Walking through the redesign of a minibinder against phytoene synthase

The target is phytoene synthase from Streptomyces luteoverticillatus, possibly a single domain of it: MRCCAYLHTAQTCGLSPQWALDQLEGMHIDIGFTGFTTEADYQAYVDAVTWPGAMITSGLIPHQVPDHDFAQTCRVLSDGIQRTDNLFDMADDLREGRMTLPTADLDRHGVTRRELALGVDTPGLRALLTAHVRTAREALERASRMFDEVPPEFAPSVRCLIGLYHHRLNQVVDRGVTIARTPVRDDPLTCLRLLASARTPVFA
The binder is a 71-residue minibinder, and its starting design reads: MLTRDERRRIQARELREALREDARSPDGDPEERVINRFASLAGIYGASGIRPGAIYARSLLEDIEDALARS

Modelled complex:
């Protein structure tokens, strides 16, 4: 196992500097970024900014499926992560001039940017946030297919990552319409439990 | 308290440096290059205060090191 898994991991790390170059370009795209108008704009952002980041980390795992299938699984994970962080980080992002929900979605729900920023408790704002939470949760759930694509010794780390993002989404839900007013926080105890589960040795 | 733009500038600088260092040692031990690549990524994500990414990168680094040590 070590020889085959090691050779695959080494080849992956040495064979595609392009993902790292793509991530570098994505970091430059993100500097000065002000937000999304449409869902298509959001998807383009994931492709350029978030997906390369997932590939230079998760893509290094010696996966047990063809490379292109694993890259697509990493794309699904990127979507769940980014949708979660668009909600979780909203207060800080809005303060920095970043509108992380597509403005077309605000318009569809009859929500103004001011109502969002102030956390005005309206049926429109509740529906907007509920829809975005549901979409993020569904993407994180689909990303769980990664457990079948990695060797058992790496599954705990993947479970930790996905668990951390489910936790962030739970914190968003608990805060509700106020997530744009004040920063959402991680629960330190939950994060420690998730880290501890990632430390469970597969070989010991 | 870093802004998002400041975090991205730090991440880009660290990633560019990691790429430059990897290019300087193309003939190095493959195991060492993998470990150094993961350590750099853990640093890049940790330096910006992105806690889930930093936790994940460190957890992966330990899994890789453990797998290599047990072979």
């Amino acid at each position: 196992m070590r020889c085959c898994a090691y050779l695959h991991t080494a080849q992956t790390c040495g064979l595609s500097p392009q993902w790292a170059l793509d991530q570098l370009e994505g970091m430059h795209i993100d500097i000065g970024f002000t937000g999304f108008t449409t869902e298509a704009d959001y998807q383009a952002y994931v492709d350029a900014v978030t997906w390369p980041g997932a590939m230079i980390t998760s893509g290094l795992i010696p996966h047990q499926v063809p490379d292109h299938d694993f890259a697509q699984t990493c794309r699904v994970l990127s979507d769940g992560i980014q949708r979660t962080d668009n909600l979780f980080d909203m207060a800080d992002d809005l303060r920095e001039g970043r509108m992380t929900l597509p403005t077309a979605d605000l318009d569809r729900h009859g929500v103004t940017r001011r109502e969002l920023a102030l956390g005005v408790d309206t049926p429109g704002l509740r529906a907007l946030l509920t829809a975005h939470v549901r979409t993020a949760r569904e993407a994180l759930e689909r990303a769980s297919r990664m457990f079948d694509e990695v060797p058992p010794e790496f599954a705990p780390s993947v479970r930790c990552l996905i668990g951390l993002y489910h936790h962030r989404l739970n914190q968003v839900v608990d805060r509700g319409v106020t997530i744009a007013r004040t920063p959402v926080r991680d629960d330190p105890l939950t994060c420690l439990r998730l880290l501890a589960s990632a430390r469970t040795p597969v070989f010991a | 308290m870093l802004t998002r733009d400041e975090r991205r500038r730090i991440q880009a600088r660290e990633l560019r440096e990691a790429l430059r260092e990897d290019a300087r040692s193309p003939d190095g031990d493959p195991e060492e290059r993998v470990i150094n690549r993961f350590a750099s990524l853990a640093g890049i994500y940790g330096a910006s205060g992105i806690r889930p990414g930093a936790i994940y990168a460190r957890s992966l680094l330990e899994d890789i090191e453990d797998a290599l040590a047990r072979s």
The structures and effects below were all computed with a structure prediction model, and no experiment has confirmed any of them.

Trial 1 joined two replacements, R8F in the binder's helix 1 and P30N in helix 2. Against the target, the R8F+P30N variant was predicted to perform far worse than the parent, meaning the best design so far, which here was the starting design. In the parent, R8 formed a salt bridge with the target's D30 and packed against M27 and I31, while P30 made only slight contact with A10. The variant gave no dependable binding pose. Phenylalanine has no charge to offer D30, which may have contributed, but P30N cannot be ruled out. The parent stayed unchanged.

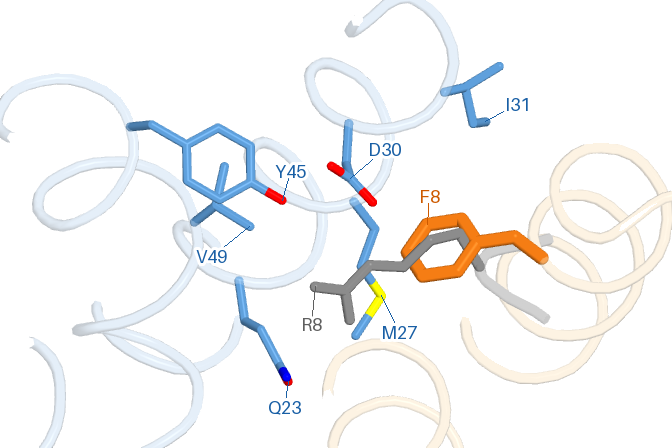
Replacement R8F, with the old side chain in gray, the new one in orange and target residues Q23, M27, D30, I31, Y45 and V49 in blue. These views use one predicted model apiece and draw its polar contacts as dashes; the description keeps to bonds found in a majority of the models.

Trial 2 joined E62P, in helix 3, and S71H, at the binder's C-terminal end. The E62P+S71H change seemed, by prediction, to do almost nothing. E62 had formed a salt bridge with the target's R199, and P62 kept no steady contact. S71 had packed against R2; H71 packed against C3 instead. Elsewhere, the binder's R51 gained a salt bridge with the target's D89, which may have offset the lost one. Neither replacement was carried forward.

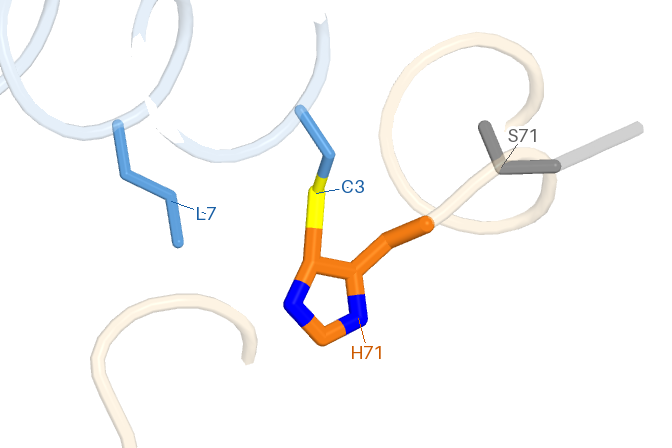
Replacement S71H, with the old binder laid onto the new pose, beside target residues C3 and L7.

Trial 3 joined R8K, in helix 1, and R70S, near the end of helix 3. With R8K+R70S in place, the binder was predicted to underperform the parent by a wide margin. R8 was again the residue bridging D30, whereas R70 had no steady target contact. The model settled on no reliable pose. Lysine keeps the positive charge but is a different size and shape from arginine, so charge alone may not be enough at position 8, if that replacement was the cause. The starting design remained the parent.

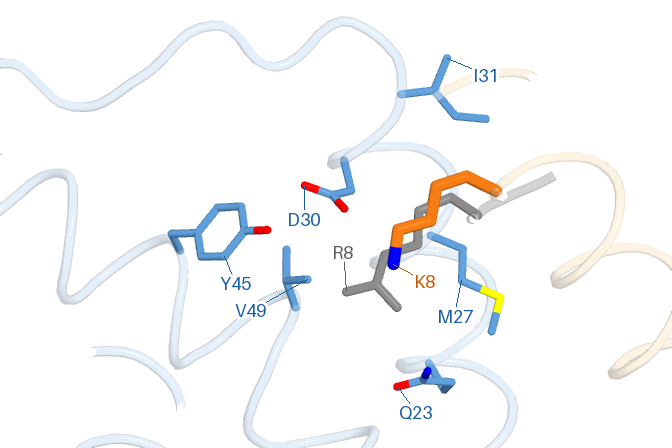
Replacement R8K, with target residues Q23, M27, D30, I31, Y45 and V49.

Trial 4 joined L19N, in helix 1, and E31Y, in helix 2. With L19N+E31Y, the association of this binder with the target was predicted to deteriorate severely. L19 had packed against the target's A20. E31 had formed a salt bridge with R2 and packed against Y6, and its backbone had hydrogen-bonded to Y6. No trustworthy pose came back. Asparagine is polar where leucine was greasy, and tyrosine lacks the negative charge that faced R2; either loss could have mattered. Neither replacement was kept.

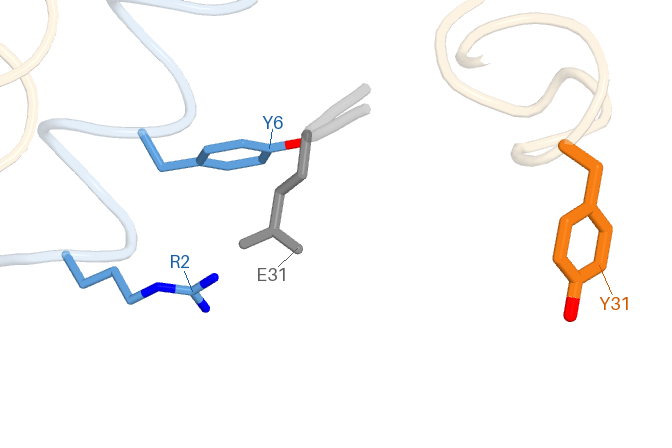
Replacement E31Y, with the variant laid onto the earlier design's pose, beside target residues R2 and Y6.

Trial 5 joined E31R, in helix 2, and Y56F, in helix 3. After E31R+Y56F, the binder was predicted to hold on to the target more loosely than the parent did. R31 lost the contacts with R2 and Y6, plausibly because two positive charges repel. F56 still packed against S157 and L161 but lost V158 and the hydrogen bond that Y56 had made to S58. The two effects cannot be separated. The parent did not change.

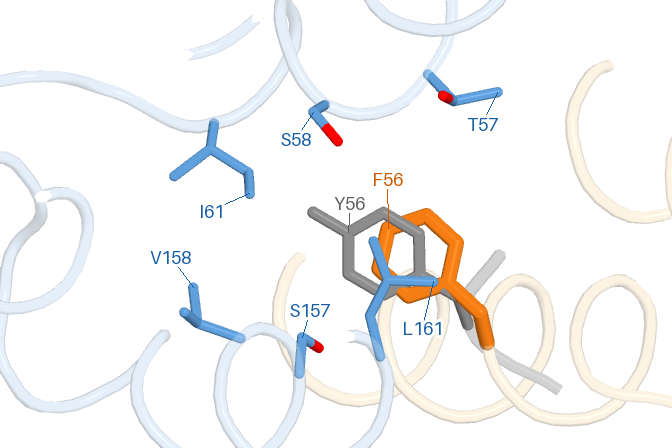
Replacement Y56F, with target residues T57, S58, I61, S157, V158 and L161.

Trial 6 joined V34L, in helix 2, and A67V, in helix 3. The V34L+A67V variant was flagged as probably tighter than the parent. V34 had packed against the target's T9, A10 and C13; L34 packed against L60 instead. A67 had hardly met R2, while V67 packed against E153 and F154. Elsewhere, the binder's R4 gained a salt bridge with D93. Larger greasy side chains may have filled space better, though the pair shares the credit. Both replacements were carried forward, making this the new parent.

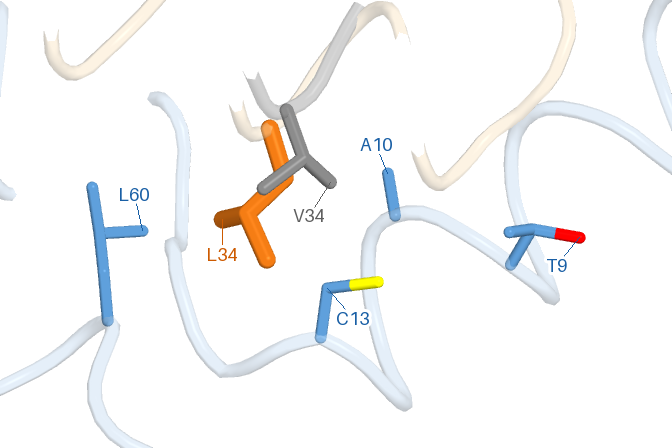
Replacement V34L, with target residues T9, A10, C13 and L60.

Trial 7 joined A12M and R16F, both in helix 1. Against the target, the A12M+R16F variant was predicted to perform far worse than the parent. Yet the contacts looked much the same: M12 kept M27 and added H28, and F16 packed against L24 as R16 had. The one nearby loss was V67's contact with F154. These contacts do not explain so large a drop; crowding by the bulkier M12 is only a possibility. The trial 6 design stayed the parent.

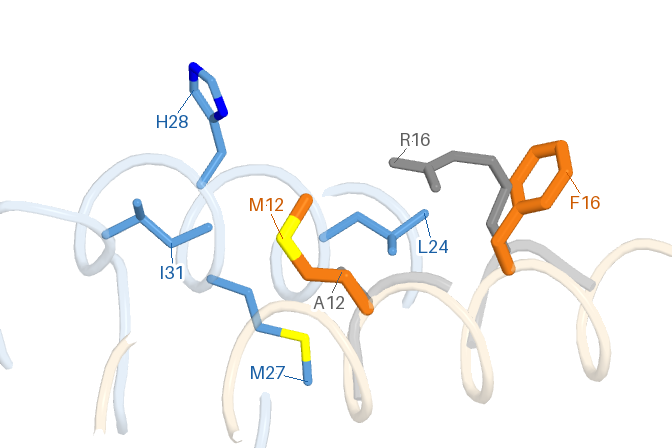
Replacements A12M and R16F, with target residues L24, M27, H28 and I31.

Trial 8 joined R4N and D5Y, neighbors at the start of helix 1. The R4N+D5Y change seemed, in the predictions, to hurt badly. R4 had formed salt bridges with the target's D30 and D93 and a hydrogen bond to Y45, and D5 had hydrogen-bonded to the backbone of G32 and packed against I31. The variant had no dependable pose. Asparagine carries no charge to pair with those aspartates, a likely contributor, though D5Y may have done harm too. Neither replacement was kept.

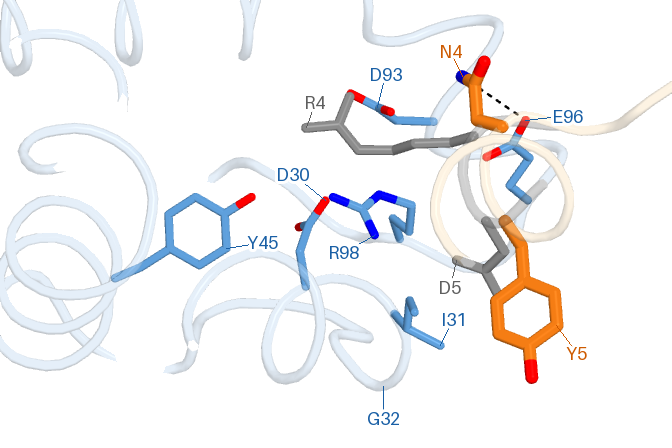
Replacements R4N and D5Y, with target residues D30, I31, G32, Y45, D93, E96 and R98.

Trial 9 joined R8Y, in helix 1, and L34M, in helix 2. With R8Y+L34M in place, the binder was predicted to fall far short of the parent. R8 had bridged D30 and packed against M27 and I31, and L34 had packed against the target's L60. Again the pose could not be trusted. Tyrosine is polar but uncharged, so it could not replace the salt bridge, although L34M leaves the cause open. The parent was unchanged.

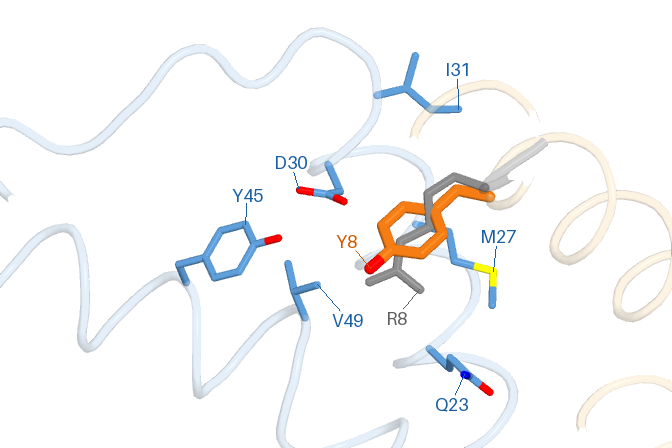
Replacement R8Y, with target residues Q23, M27, D30, I31, Y45 and V49.

Trial 10 joined P30L, in helix 2, and L60V, in helix 3. With P30L+L60V, the association of this binder with the target was predicted to worsen greatly. L30 gained contacts with the target's Y6 and T9, and V60 kept I61 while adding T57. However, the whole pose shifted, and R4 lost its salt bridge with D93 and L19 its packing on A20. Losing that charge pairing may outweigh the new greasy contacts. Neither replacement was carried forward.

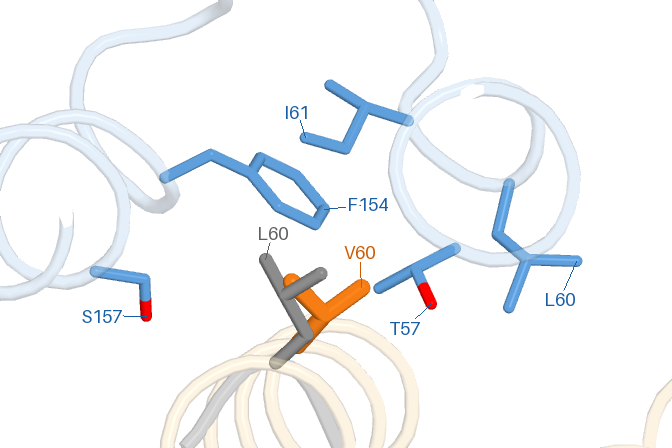
Replacement L60V, with target residues T57, L60, I61, F154 and S157.

Trial 11 made one replacement, I64A, in helix 3. After I64A, the binder was predicted to hold on to the target more tightly than the parent did. Both I64 and the smaller A64 packed against F154. Elsewhere, E31 and L34 gained contact with the target's L7, while P52 lost L164 and Y56 lost V158. The smaller side chain may have let the helix settle better, but the contacts do not prove it. I64A was carried forward into a new parent.

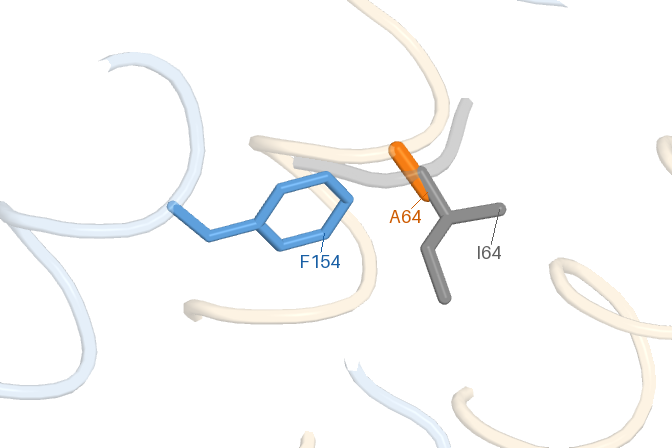
Replacement I64A, with target residue F154.

Trial 12 made one replacement, R37Q, in helix 2. The R37Q variant was flagged as probably looser than the parent. R37 had packed against the target's L15 and L60, and Q37 kept only L60. L34 also lost L7, although R51 gained a salt bridge with D89. Glutamine's shorter side chain may explain the lost contact with L15. The trial 11 design remained the parent.

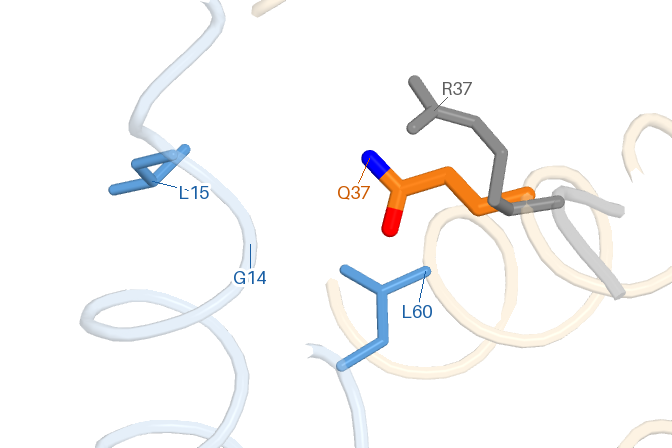
Replacement R37Q, with target residues G14, L15 and L60.

Trial 13 made one replacement, R51T, in helix 3. Against the target, the R51T variant was predicted to perform worse than the parent. R51 had no steady target contact in the parent, and T51 only brushed R168. Nearby contacts were traded rather than simply lost: P52 gained L164, while Y56 lost T57. The contacts do not account for the result, though the loss of a positive charge could play a part. R51 was kept.

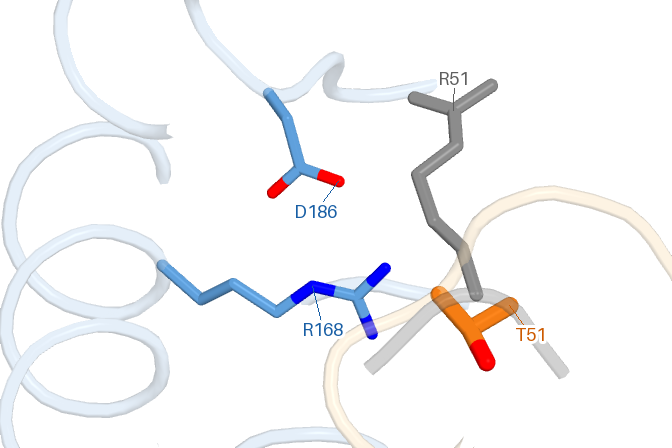
Replacement R51T, with target residues R168 and D186.

Trial 14 joined E21R, in helix 1, and R37Q, in helix 2. The E21R+R37Q change seemed, by prediction, to make no real difference. Position 21 had no steady target contact before or after. Q37 again kept the target's L60 and lost L15. This time D66 gained a salt bridge with R199 and R70 one with E153, which might have compensated. The parent was not replaced.

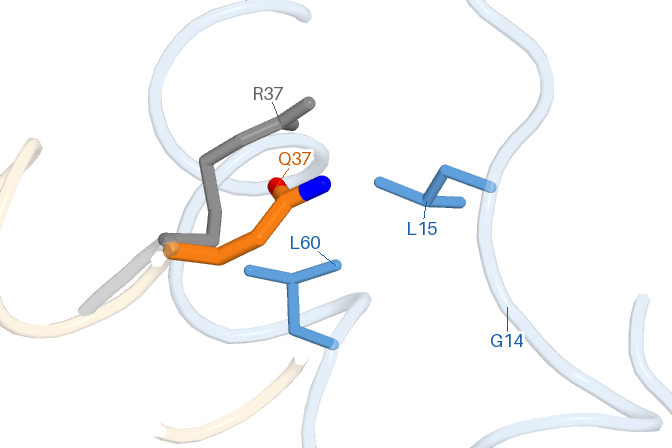
Replacement R37Q, made together with E21R, with target residues G14, L15 and L60.

Trial 15 made one replacement, E62L, in helix 3. With E62L in place, the binder was predicted to match the parent. E62 had both packed against R199 and bridged it; L62 kept only the packing. The binder's D66 took up a salt bridge with R199, which may have made good the lost charge pairing. E62 stayed in the parent.

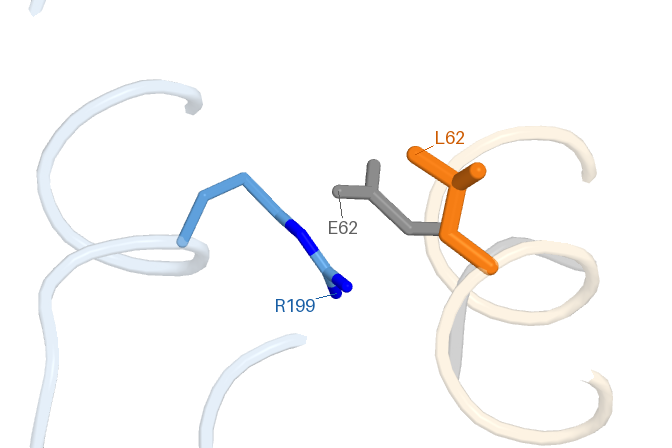
Replacement E62L, with target residue R199.

Trial 16 joined I50D, in the loop before helix 3, and L68K, in helix 3. With I50D+L68K, the association of this binder with the target was predicted to improve. Neither position had a steady target contact before or after, and the only listed change was that L34 lost A10. The contacts therefore leave the gain unexplained. Both replacements were carried forward.

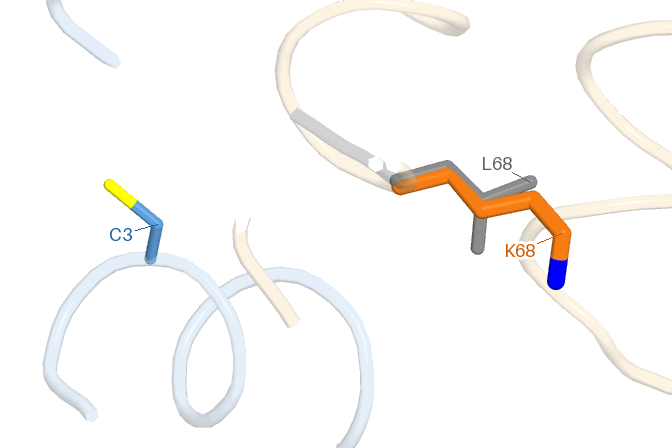
Replacement L68K, with target residue C3.

That made the trial 16 design the best overall, predicted to be far better than the start. It carries V34L, A67V, I64A, I50D and L68K: MLTRDERRRIQARELREALREDARSPDGDPEERLINRFASLAGIYGASGDRPGAIYARSLLEDAEDVKARS

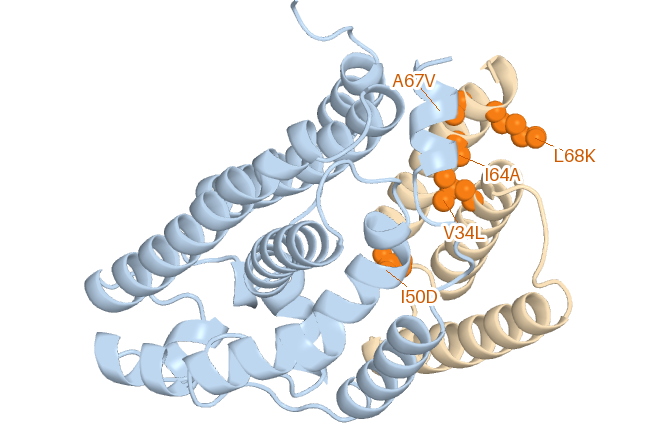
The whole final complex, with the target in pale blue, the binder in pale orange and the side chains that differ from the start as orange spheres.

What does this target want from a binder? On its acidic patch, D30, D89 and D93, the predictions favor arginines from helix 1. R4 and R8 fill that role in the final model. Phenylalanine, lysine and tyrosine at position 8 all came with severe predicted losses, but always beside a second replacement, so the case for R8 is strong rather than proven. D5, which reaches the backbone of G32, is best left alone for the same qualified reason, as is the greasy L19 beside A20. Enlarging A12 while removing R16's charge is also best avoided.

In helix 2, the predictions favor leucine at position 34, near the target's L60 and P62, though its gain was shared with A67V. R37 is worth keeping, since R37Q alone was predicted to weaken binding, even if E21R alongside it restored parity. A negative charge at position 31 suits a neighborhood containing R2, and arginine there looks unwise.

In helix 3, the clearest lesson is alanine at position 64 against F154, because that replacement was tested alone. Y56, which packs against S157 and L161 and hydrogen-bonds to S58, is a sensible residue to keep. R51 also deserves keeping, for reasons the contacts do not show. Position 62 is forgiving: its salt bridge with R199 could be lost without a clear predicted cost. Charged residues at positions 50 and 68 were favored as a pair, so neither can be credited alone.